# A nanobody against ribosomal protein bL28

Our target is large ribosomal subunit protein bL28 from Orientia tsutsugamushi: MSRVCELTGVSVQSGHNVSHSQRKTKRKFLPNLQNVSLFSDSLKKAFKFKVVARAIRTLDKVGGLDCYLLSASDKILSKFAIEVKKIIKNNGSKSS

Our starting nanobody, numbered sequentially along its chain: EVQLVESGGGVVQPGGSLRLSCVASRISSLSDYMAWYRQTPGNQRDWLATIRRDGTARYADSVKGRFTVSRDNAKNTVYLQMNSLRPEDTALYYCRDMVNNYWGQGTLVTVSS

In silico complex, binder last:
Amino acid sequence: MSRVCELTGVSVQSGHNVSHSQRKTKRKFLPNLQNVSLFSDSLKKAFKFKVVARAIRTLDKVGGLDCYLLSASDKILSKFAIEVKKIIKNNGSKSS
Amino acid sequence: EVQLVESGGGVVQPGGSLRLSCVASRISSLSDYMAWYRQTPGNQRDWLATIRRDGTARYADSVKGRFTVSRDNAKNTVYLQMNSLRPEDTALYYCRDMVNNYWGQGTLVTVSS
């Protein structure tokens, strides 16, 4: 549970198996989760997420947390990320 | 429900320009996040640009410097100015209200010599 990227749904597995038969299986690179504070421009407020580094780069490319959450499928988002998305949607629907 | 209607698509030669429009109806104002996407047959819709109510815009690398998104909040209209068009820009272009998750019907752009 705590080893799942909140923004991409990627599961992070730790572990390295070393065989005493003298053959080593090259372990796939498993990126670490980072605790980051991500600012919502529409809500004027930061939210903390556990994410893989790739997610941070994706947010930069699409214009930030709000745009990422609005585009992402709820199936890949954590429950917390879905709640933040809901708040952003309610705020963005207001008439000016 | 919100209704989005794209227009301005057509056939242009390489190097040409087009301006797409997206008119939103049944709302008092455009949402804070409006976007343009495009789709070629057999592929997912690709994000191109997003524009906020205050005019702040972001672009995909593939169109940065050639496409400009803008919006007229008084007319509930979003625009996509496309310059230096290439054959690979041929696609069905969609407007999206990202906040309410509404899509338009799309307008076809064909870039062909």

Every structure and change in binding here comes from a computer model judging predicted interfaces, and none is measured.

## Around the target's Ser42 and Gly92

We begin with Arg52His in the nanobody's CDR2, where the arginine only grazes the target's loop residues Asp41 and Ser42. The mutation is predicted to be very harmful, and the model can no longer place the binder reliably. Such light contacts do not explain so large a loss.

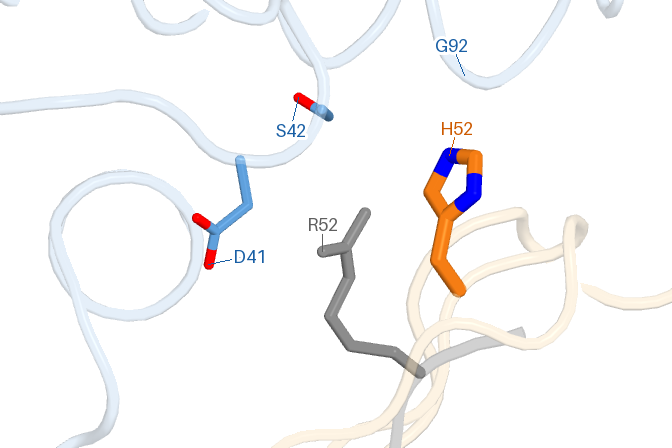
Arg52His near the target's Asp41, Ser42 and Gly92, with the old side chain gray, the new one orange and target residues blue. Here and below, any dashes link polar atoms that lie close in one sampled model; only those that persist from model to model count as bonds in the text.

Round 2 pairs Arg52Lys with Val99Trp in CDR3, where the valine rests against the target's helical Lys89, Gly92 and Ser93. This too is predicted to be very harmful, leaving the binding arrangement uncertain. Lysine keeps the charge but lacks arginine's flat, hydrogen-bonding tip, and tryptophan may be too bulky; either could be responsible.

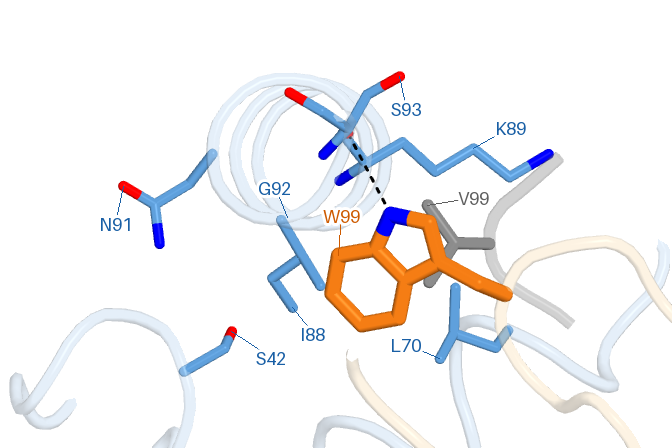
Val99Trp beside the target's Lys89, Gly92 and Ser93.

Round 3 tries Asp32Phe in CDR1, where the aspartate lies against the target's Gly92. The change is predicted to be harmful. The ring retains that contact and also reaches Ser42, so perhaps this polar spot simply suits a small, charged side chain better.

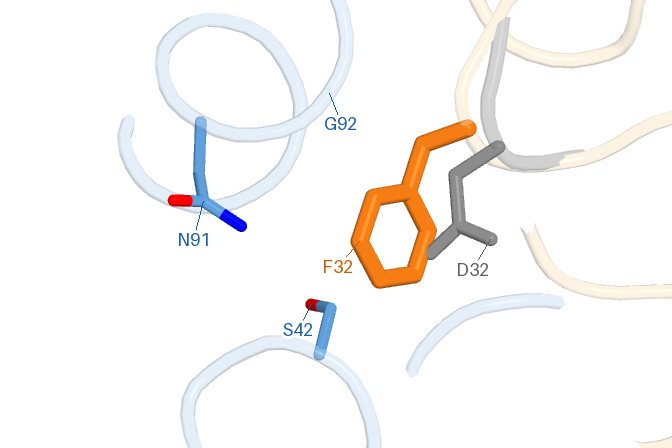
Asp32Phe with the target's Ser42 and Gly92.

Round 4 combines Arg58Lys and Val99Ile. The CDR2 arginine touches the target's Gly63, and the valine still meets Lys89, Gly92 and Ser93. Together they are predicted to be helpful, and this becomes the parent sequence. Lys58 forms a salt bridge with Asp41 and a hydrogen bond to Gly63's backbone, while Ile99 trades Ser93 for the hydrophobic Leu70. Elsewhere, the binder's Tyr33 reaches Ser42, Arg52 bonds to Asp41's backbone, and Arg96 to Ser71. Charge pairing and closer packing may both contribute.

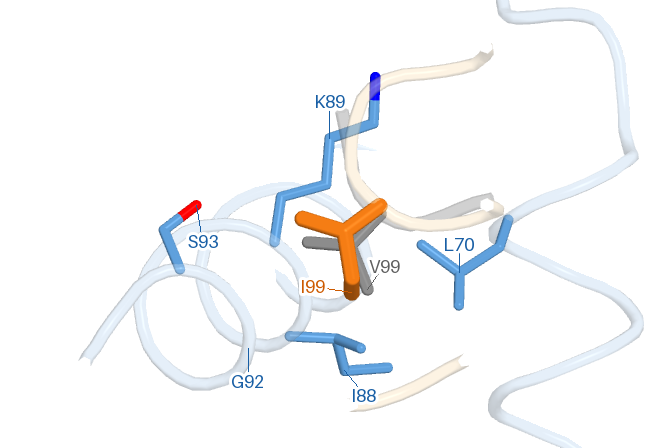
Val99Ile among the target's Leu70, Lys89, Gly92 and Ser93.

## The target's C-terminal tail and neighboring loops

In round 5, Arg53Ser replaces a CDR2 arginine that hydrogen bonds to the backbone of the target's Gly92 and Lys94. We get a mutation predicted to be harmful. Serine makes no lasting contact, and the binder's Asp32 loses its backbone bond to Gly92. Arginine's reach probably helps hold this stretch in place.

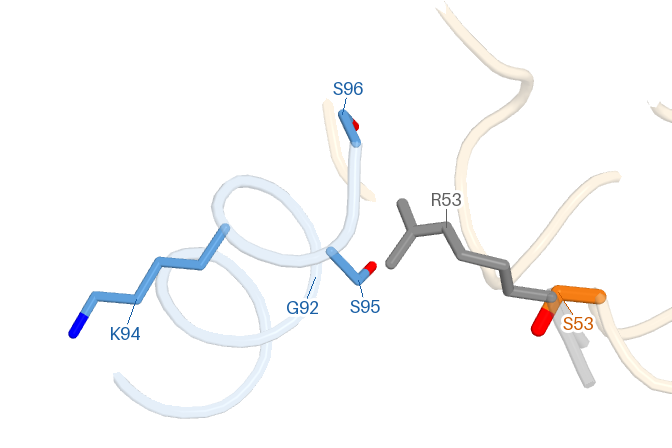
Arg53Ser near the target's Gly92 and Lys94.

Round 6 brings Ser29Pro and Arg52Tyr. The CDR1 serine brushes the target's Ser95; the arginine touches Asp41 and Ser42, bonding to Asp41's backbone. The pair is predicted to be very harmful. Pro29 sits clear of the target, and Tyr52 keeps Ser42 but exchanges Asp41 for a bond to Asn91. The binder's Asp54 gains a salt bridge with Lys44, yet Asp32 and Arg53 lose their Gly92 bonds and Tyr33 leaves Cys67, suggesting a wider disturbance.

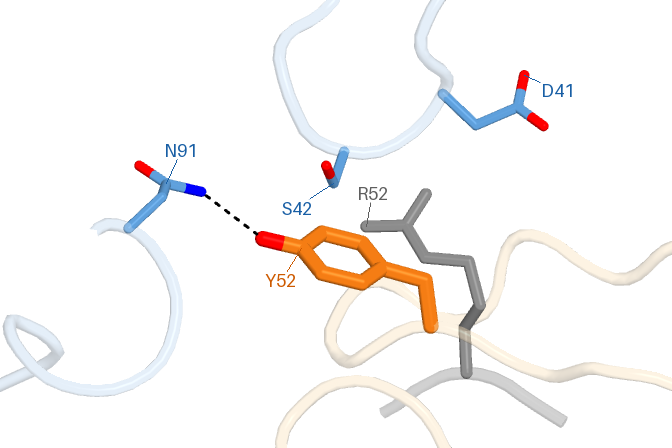
Arg52Tyr with the target's Asp41, Ser42 and Asn91.

Round 7 makes Ser31Val, at a CDR1 serine that just reaches the target's Gly92. This one is predicted to be helpful and joins the parent sequence. Valine only skims Gly92 and Ser93, so contacts explain little; its branched side chain might steady the loop.

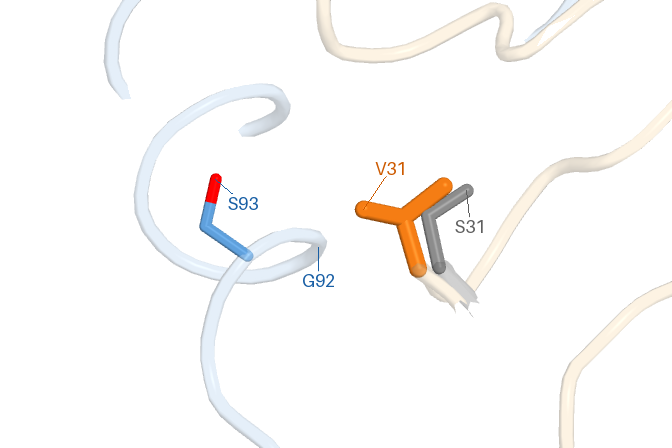
Ser31Val beside the target's Gly92 and Ser93.

## The helix carrying Asp66, Cys67 and Leu70

Round 8 makes two CDR2 mutations, Thr50Tyr and Arg53Asn. Threonine sits against the target's Cys67, and arginine bonds to the Gly92 and Lys94 backbone. The combination is predicted to be very harmful. Tyr50 keeps Cys67 and bonds to Gly63's backbone, but Tyr33 loses Cys67, and Asn53 hardly reaches Lys94. Crowding and lost hydrogen bonds are both plausible causes.

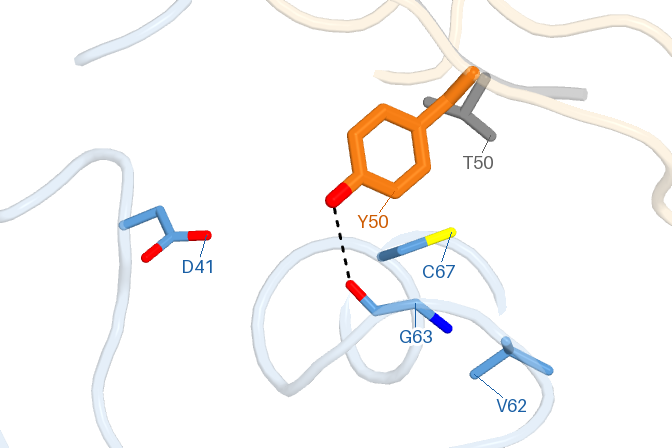
Thr50Tyr near the target's Gly63 and Cys67.

Round 9 tests Tyr33Trp with Lys58Arg. The CDR1 tyrosine covers the target's Ser42, Asp66, Cys67 and Leu70 and hydrogen bonds to Asp66; the lysine engages Asp41 and Gly63. These are jointly predicted to be harmful. Arg58 reproduces lysine's contacts and Trp33 covers the same residues, but the Asp66 bond disappears, as does Arg52's contact with Asp41. The missing hydroxyl is a likely, though unisolated, cause.

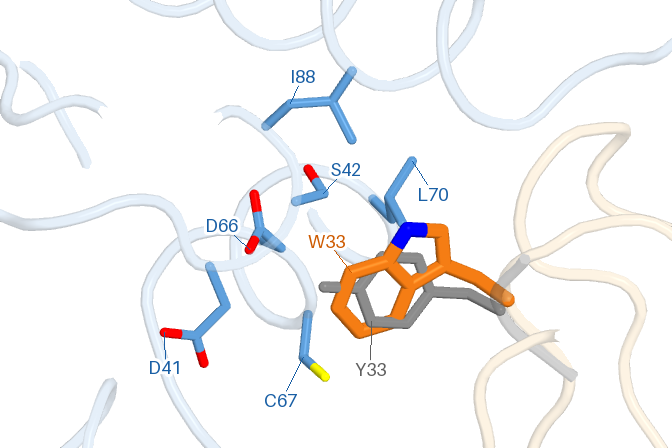
Tyr33Trp against the target's Ser42, Asp66, Cys67 and Leu70.

In round 10, Tyr33Lys replaces that same ring, while Thr50Val alters its neighbor on the target's Cys67. The result is predicted to be very harmful, with no trustworthy placement of the binder. Lysine could in principle pair with Asp66, but probably cannot replace a broad aromatic surface. Threonine's lost hydroxyl may matter too.

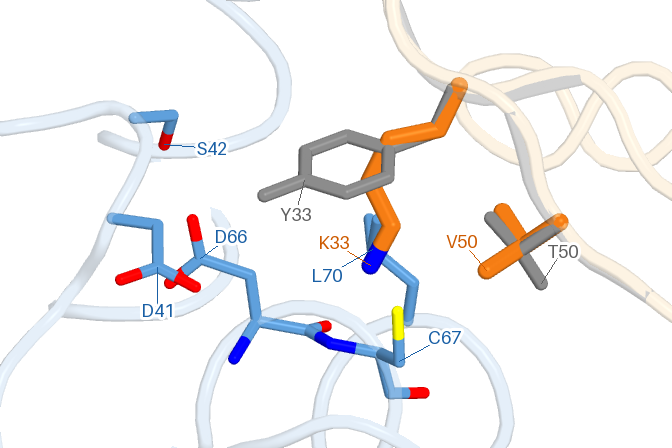
Tyr33Lys and Thr50Val laid onto the parent's pose, near the target's Asp66, Cys67 and Leu70.

Round 11 turns to CDR3 with Arg96Asn, where arginine hydrogen bonds to the target's Ser71. Even alone, the mutation is predicted to be very harmful. Asparagine has no stable partner, the binder moves on the target, and Arg52 loses its contact with Asp41. The long arginine may help set the binder's orientation.

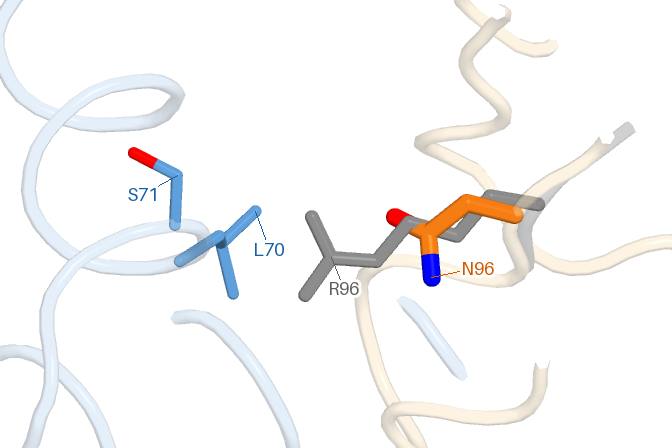
Arg96Asn near the target's Leu70 and Ser71.

Round 12 introduces Arg52Asn and Ile99Gln. The arginine touches the target's Asp41 and Ser42, close to the similarly charged Lys44; the isoleucine nestles against Leu70, Lys89 and Gly92. The pairing is predicted to be very harmful. Asn52 falls out of contact, while Gln99 bonds to Lys89's backbone and keeps Gly92 but loses Leu70. Any relief from charge repulsion seems outweighed by lost packing.

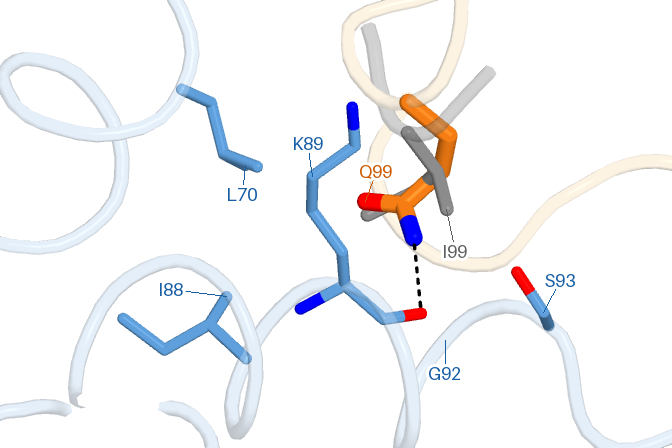
Ile99Gln among the target's Leu70, Lys89 and Gly92.

Round 13 is Met98Trp, at a CDR3 methionine resting on the target's Leu70. This enlargement is predicted to be very harmful. Tryptophan spreads across Cys67, Leu70 and Ser71, but Arg52 loses its hold on Asp41. A rigid ring may fit poorly where methionine can flex.

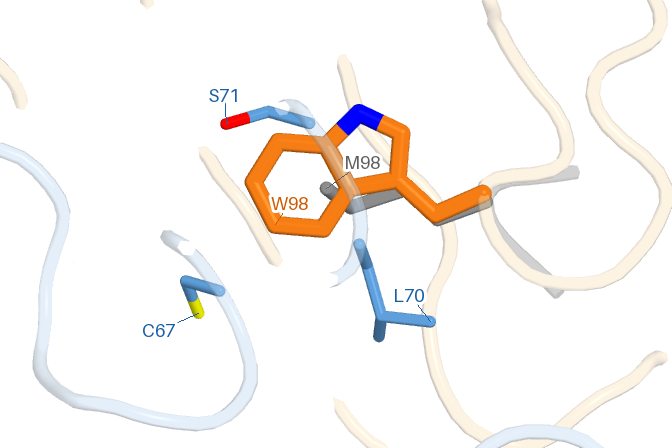
Met98Trp against the target's Cys67, Leu70 and Ser71.

## From Ser95 across to Asp41 and Gly63

Round 14 combines Ser29Gln, at the serine brushing the target's Ser95, with Ile99Leu, at the isoleucine meeting Leu70, Lys89 and Gly92. The two are predicted to be very harmful together. Gln29 gains a hydrogen bond to Ser95 and Leu99 keeps the same partners, though Arg52 slips from Asp41. These contacts hardly account for the drop; isoleucine's branching might matter.

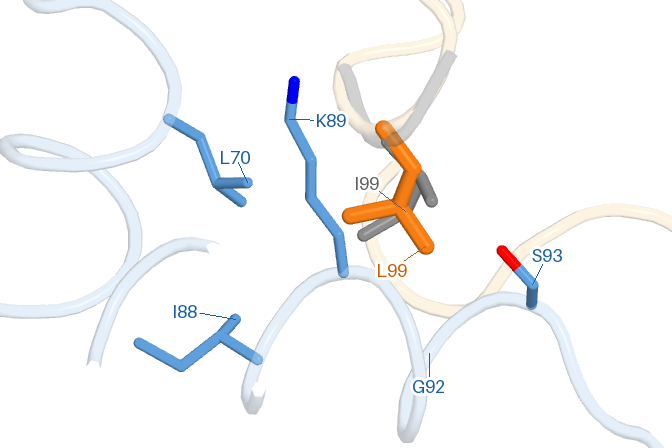
Ile99Leu beside the target's Leu70, Lys89 and Gly92.

Round 15 makes Thr50Glu and Met98Gln, replacing the residues on the target's Cys67 and Leu70, respectively. This variant's mutations are predicted to be very harmful, and the model settles on no dependable complex. Added charge and polarity probably suit this hydrophobic patch poorly.

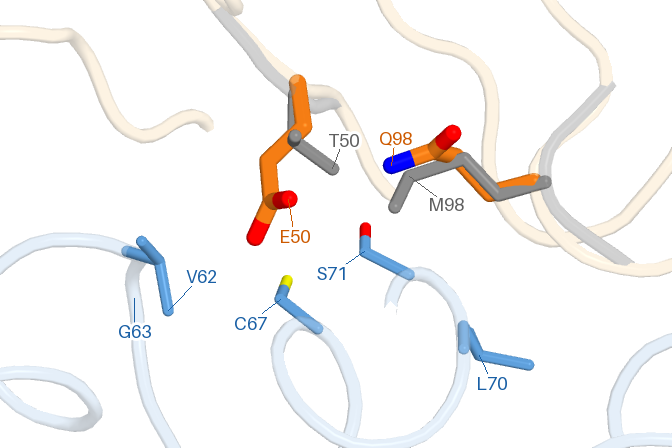
Met98Gln and Thr50Glu laid onto the parent's pose, near the target's Cys67 and Leu70.

Round 16 tries Ser29Tyr and Lys58Tyr. The serine only skims the target's Ser95, while the lysine has its salt bridge to Asp41 and backbone bond to Gly63. The pair is predicted to be helpful, giving a new parent sequence. Tyr29 lies along Lys94 and Ser95 and bonds to Ser93's backbone. Tyr58 hydrogen bonds to Asp41 and covers Gly63 and Cys67, although Arg52 loses its Asp41 contact. Each ring offers both packing and a polar tip, so either may drive the gain.

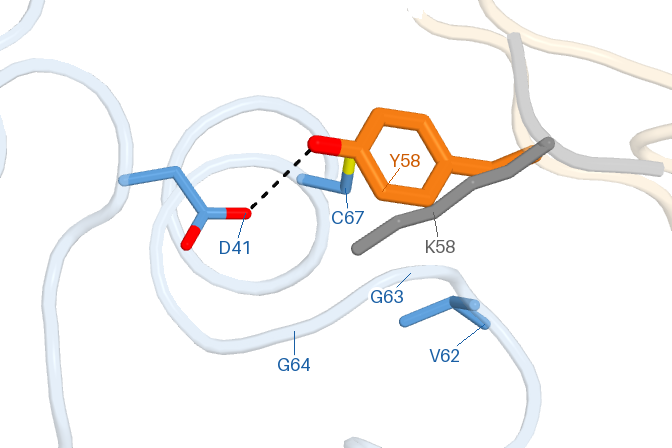
Lys58Tyr with the target's Asp41, Gly63 and Cys67.

Round 17 makes Arg53Asp and Tyr58Gln. The arginine bonds to the backbone of the target's Gly92 and Lys94 and touches Ser96; the tyrosine spans Asp41, Gly63 and Cys67. Replacing both is predicted to be very harmful, and the binder's position becomes uncertain. Aspartate cannot donate arginine's hydrogen bonds and glutamine lacks the ring, so both sites may weaken.

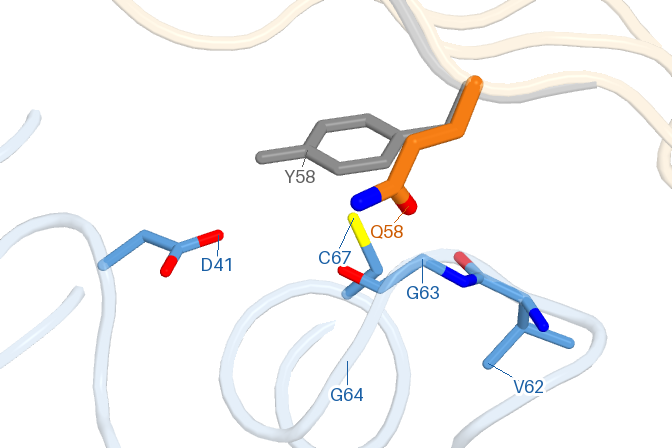
Tyr58Gln laid onto the parent's pose, near the target's Asp41, Gly63 and Cys67.

Round 18 tests Thr50Phe, again at the threonine on the target's Cys67. It is predicted to be very harmful. Phenylalanine keeps that contact and Arg52 gains a salt bridge with Asp41, but Tyr58 loses both Asp41 and Cys67. The new ring probably crowds out its neighbor.

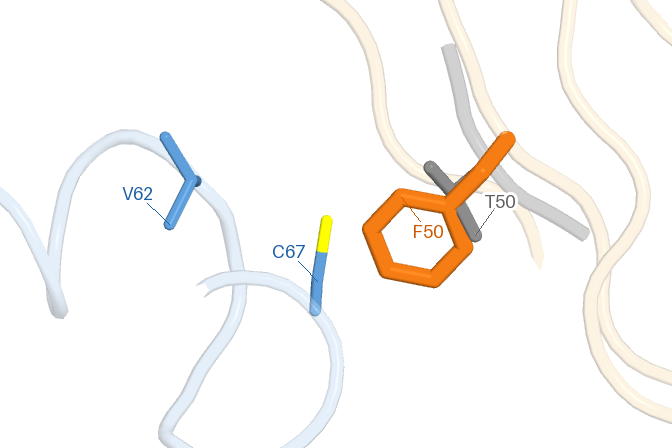
Thr50Phe beside the target's Val62 and Cys67.

## What this target wants

The best design comes from round 16 and carries Ser29Tyr, Ser31Val, Arg58Tyr and Val99Ile. Its interface is modelled with confidence, and it is predicted to bind far better than the start.

Its sequence: EVQLVESGGGVVQPGGSLRLSCVASRISYLVDYMAWYRQTPGNQRDWLATIRRDGTAYYADSVKGRFTVSRDNAKNTVYLQMNSLRPEDTALYYCRDMINNYWGQGTLVTVSS

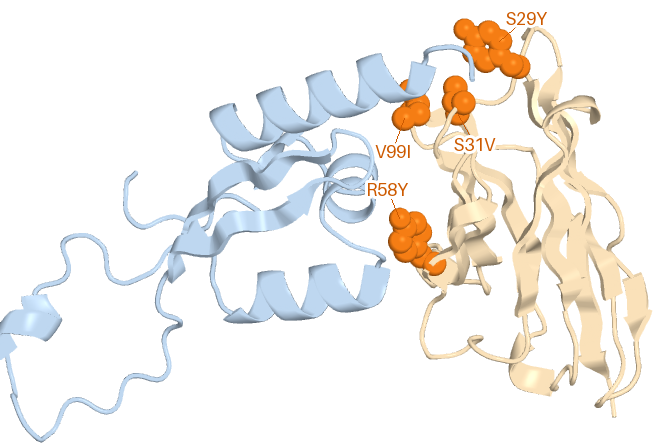
The final complex, with the target pale blue, the binder pale orange and side chains that differ from the start as orange spheres.

Over the target's Cys67 and Leu70, the predictions favor closely fitted packing: the binder's Tyr33, with its hydroxyl on Asp66, a compact Thr50, a flexible Met98 and a branched Ile99. Framework Trp47, never varied, covers Val62.

Around that patch, they favor side chains that reach polar partners. Tyr58 meets Asp41, Tyr29 and Arg53 bond to the backbone from Gly92 to Lys94, and Asp32 sits against Gly92. Valine is preferred to serine at 31, and arginine is worth keeping at 52 and 96 despite modest contacts.

The predictions discourage large rings at 32, 50 and 98, shorter replacements for the arginines at 52, 53 and 96 and, less certainly because those mutations came in pairs, polar replacements at 98 and 99. An added contact is no guarantee of better predicted binding, especially when it costs a neighbor its own.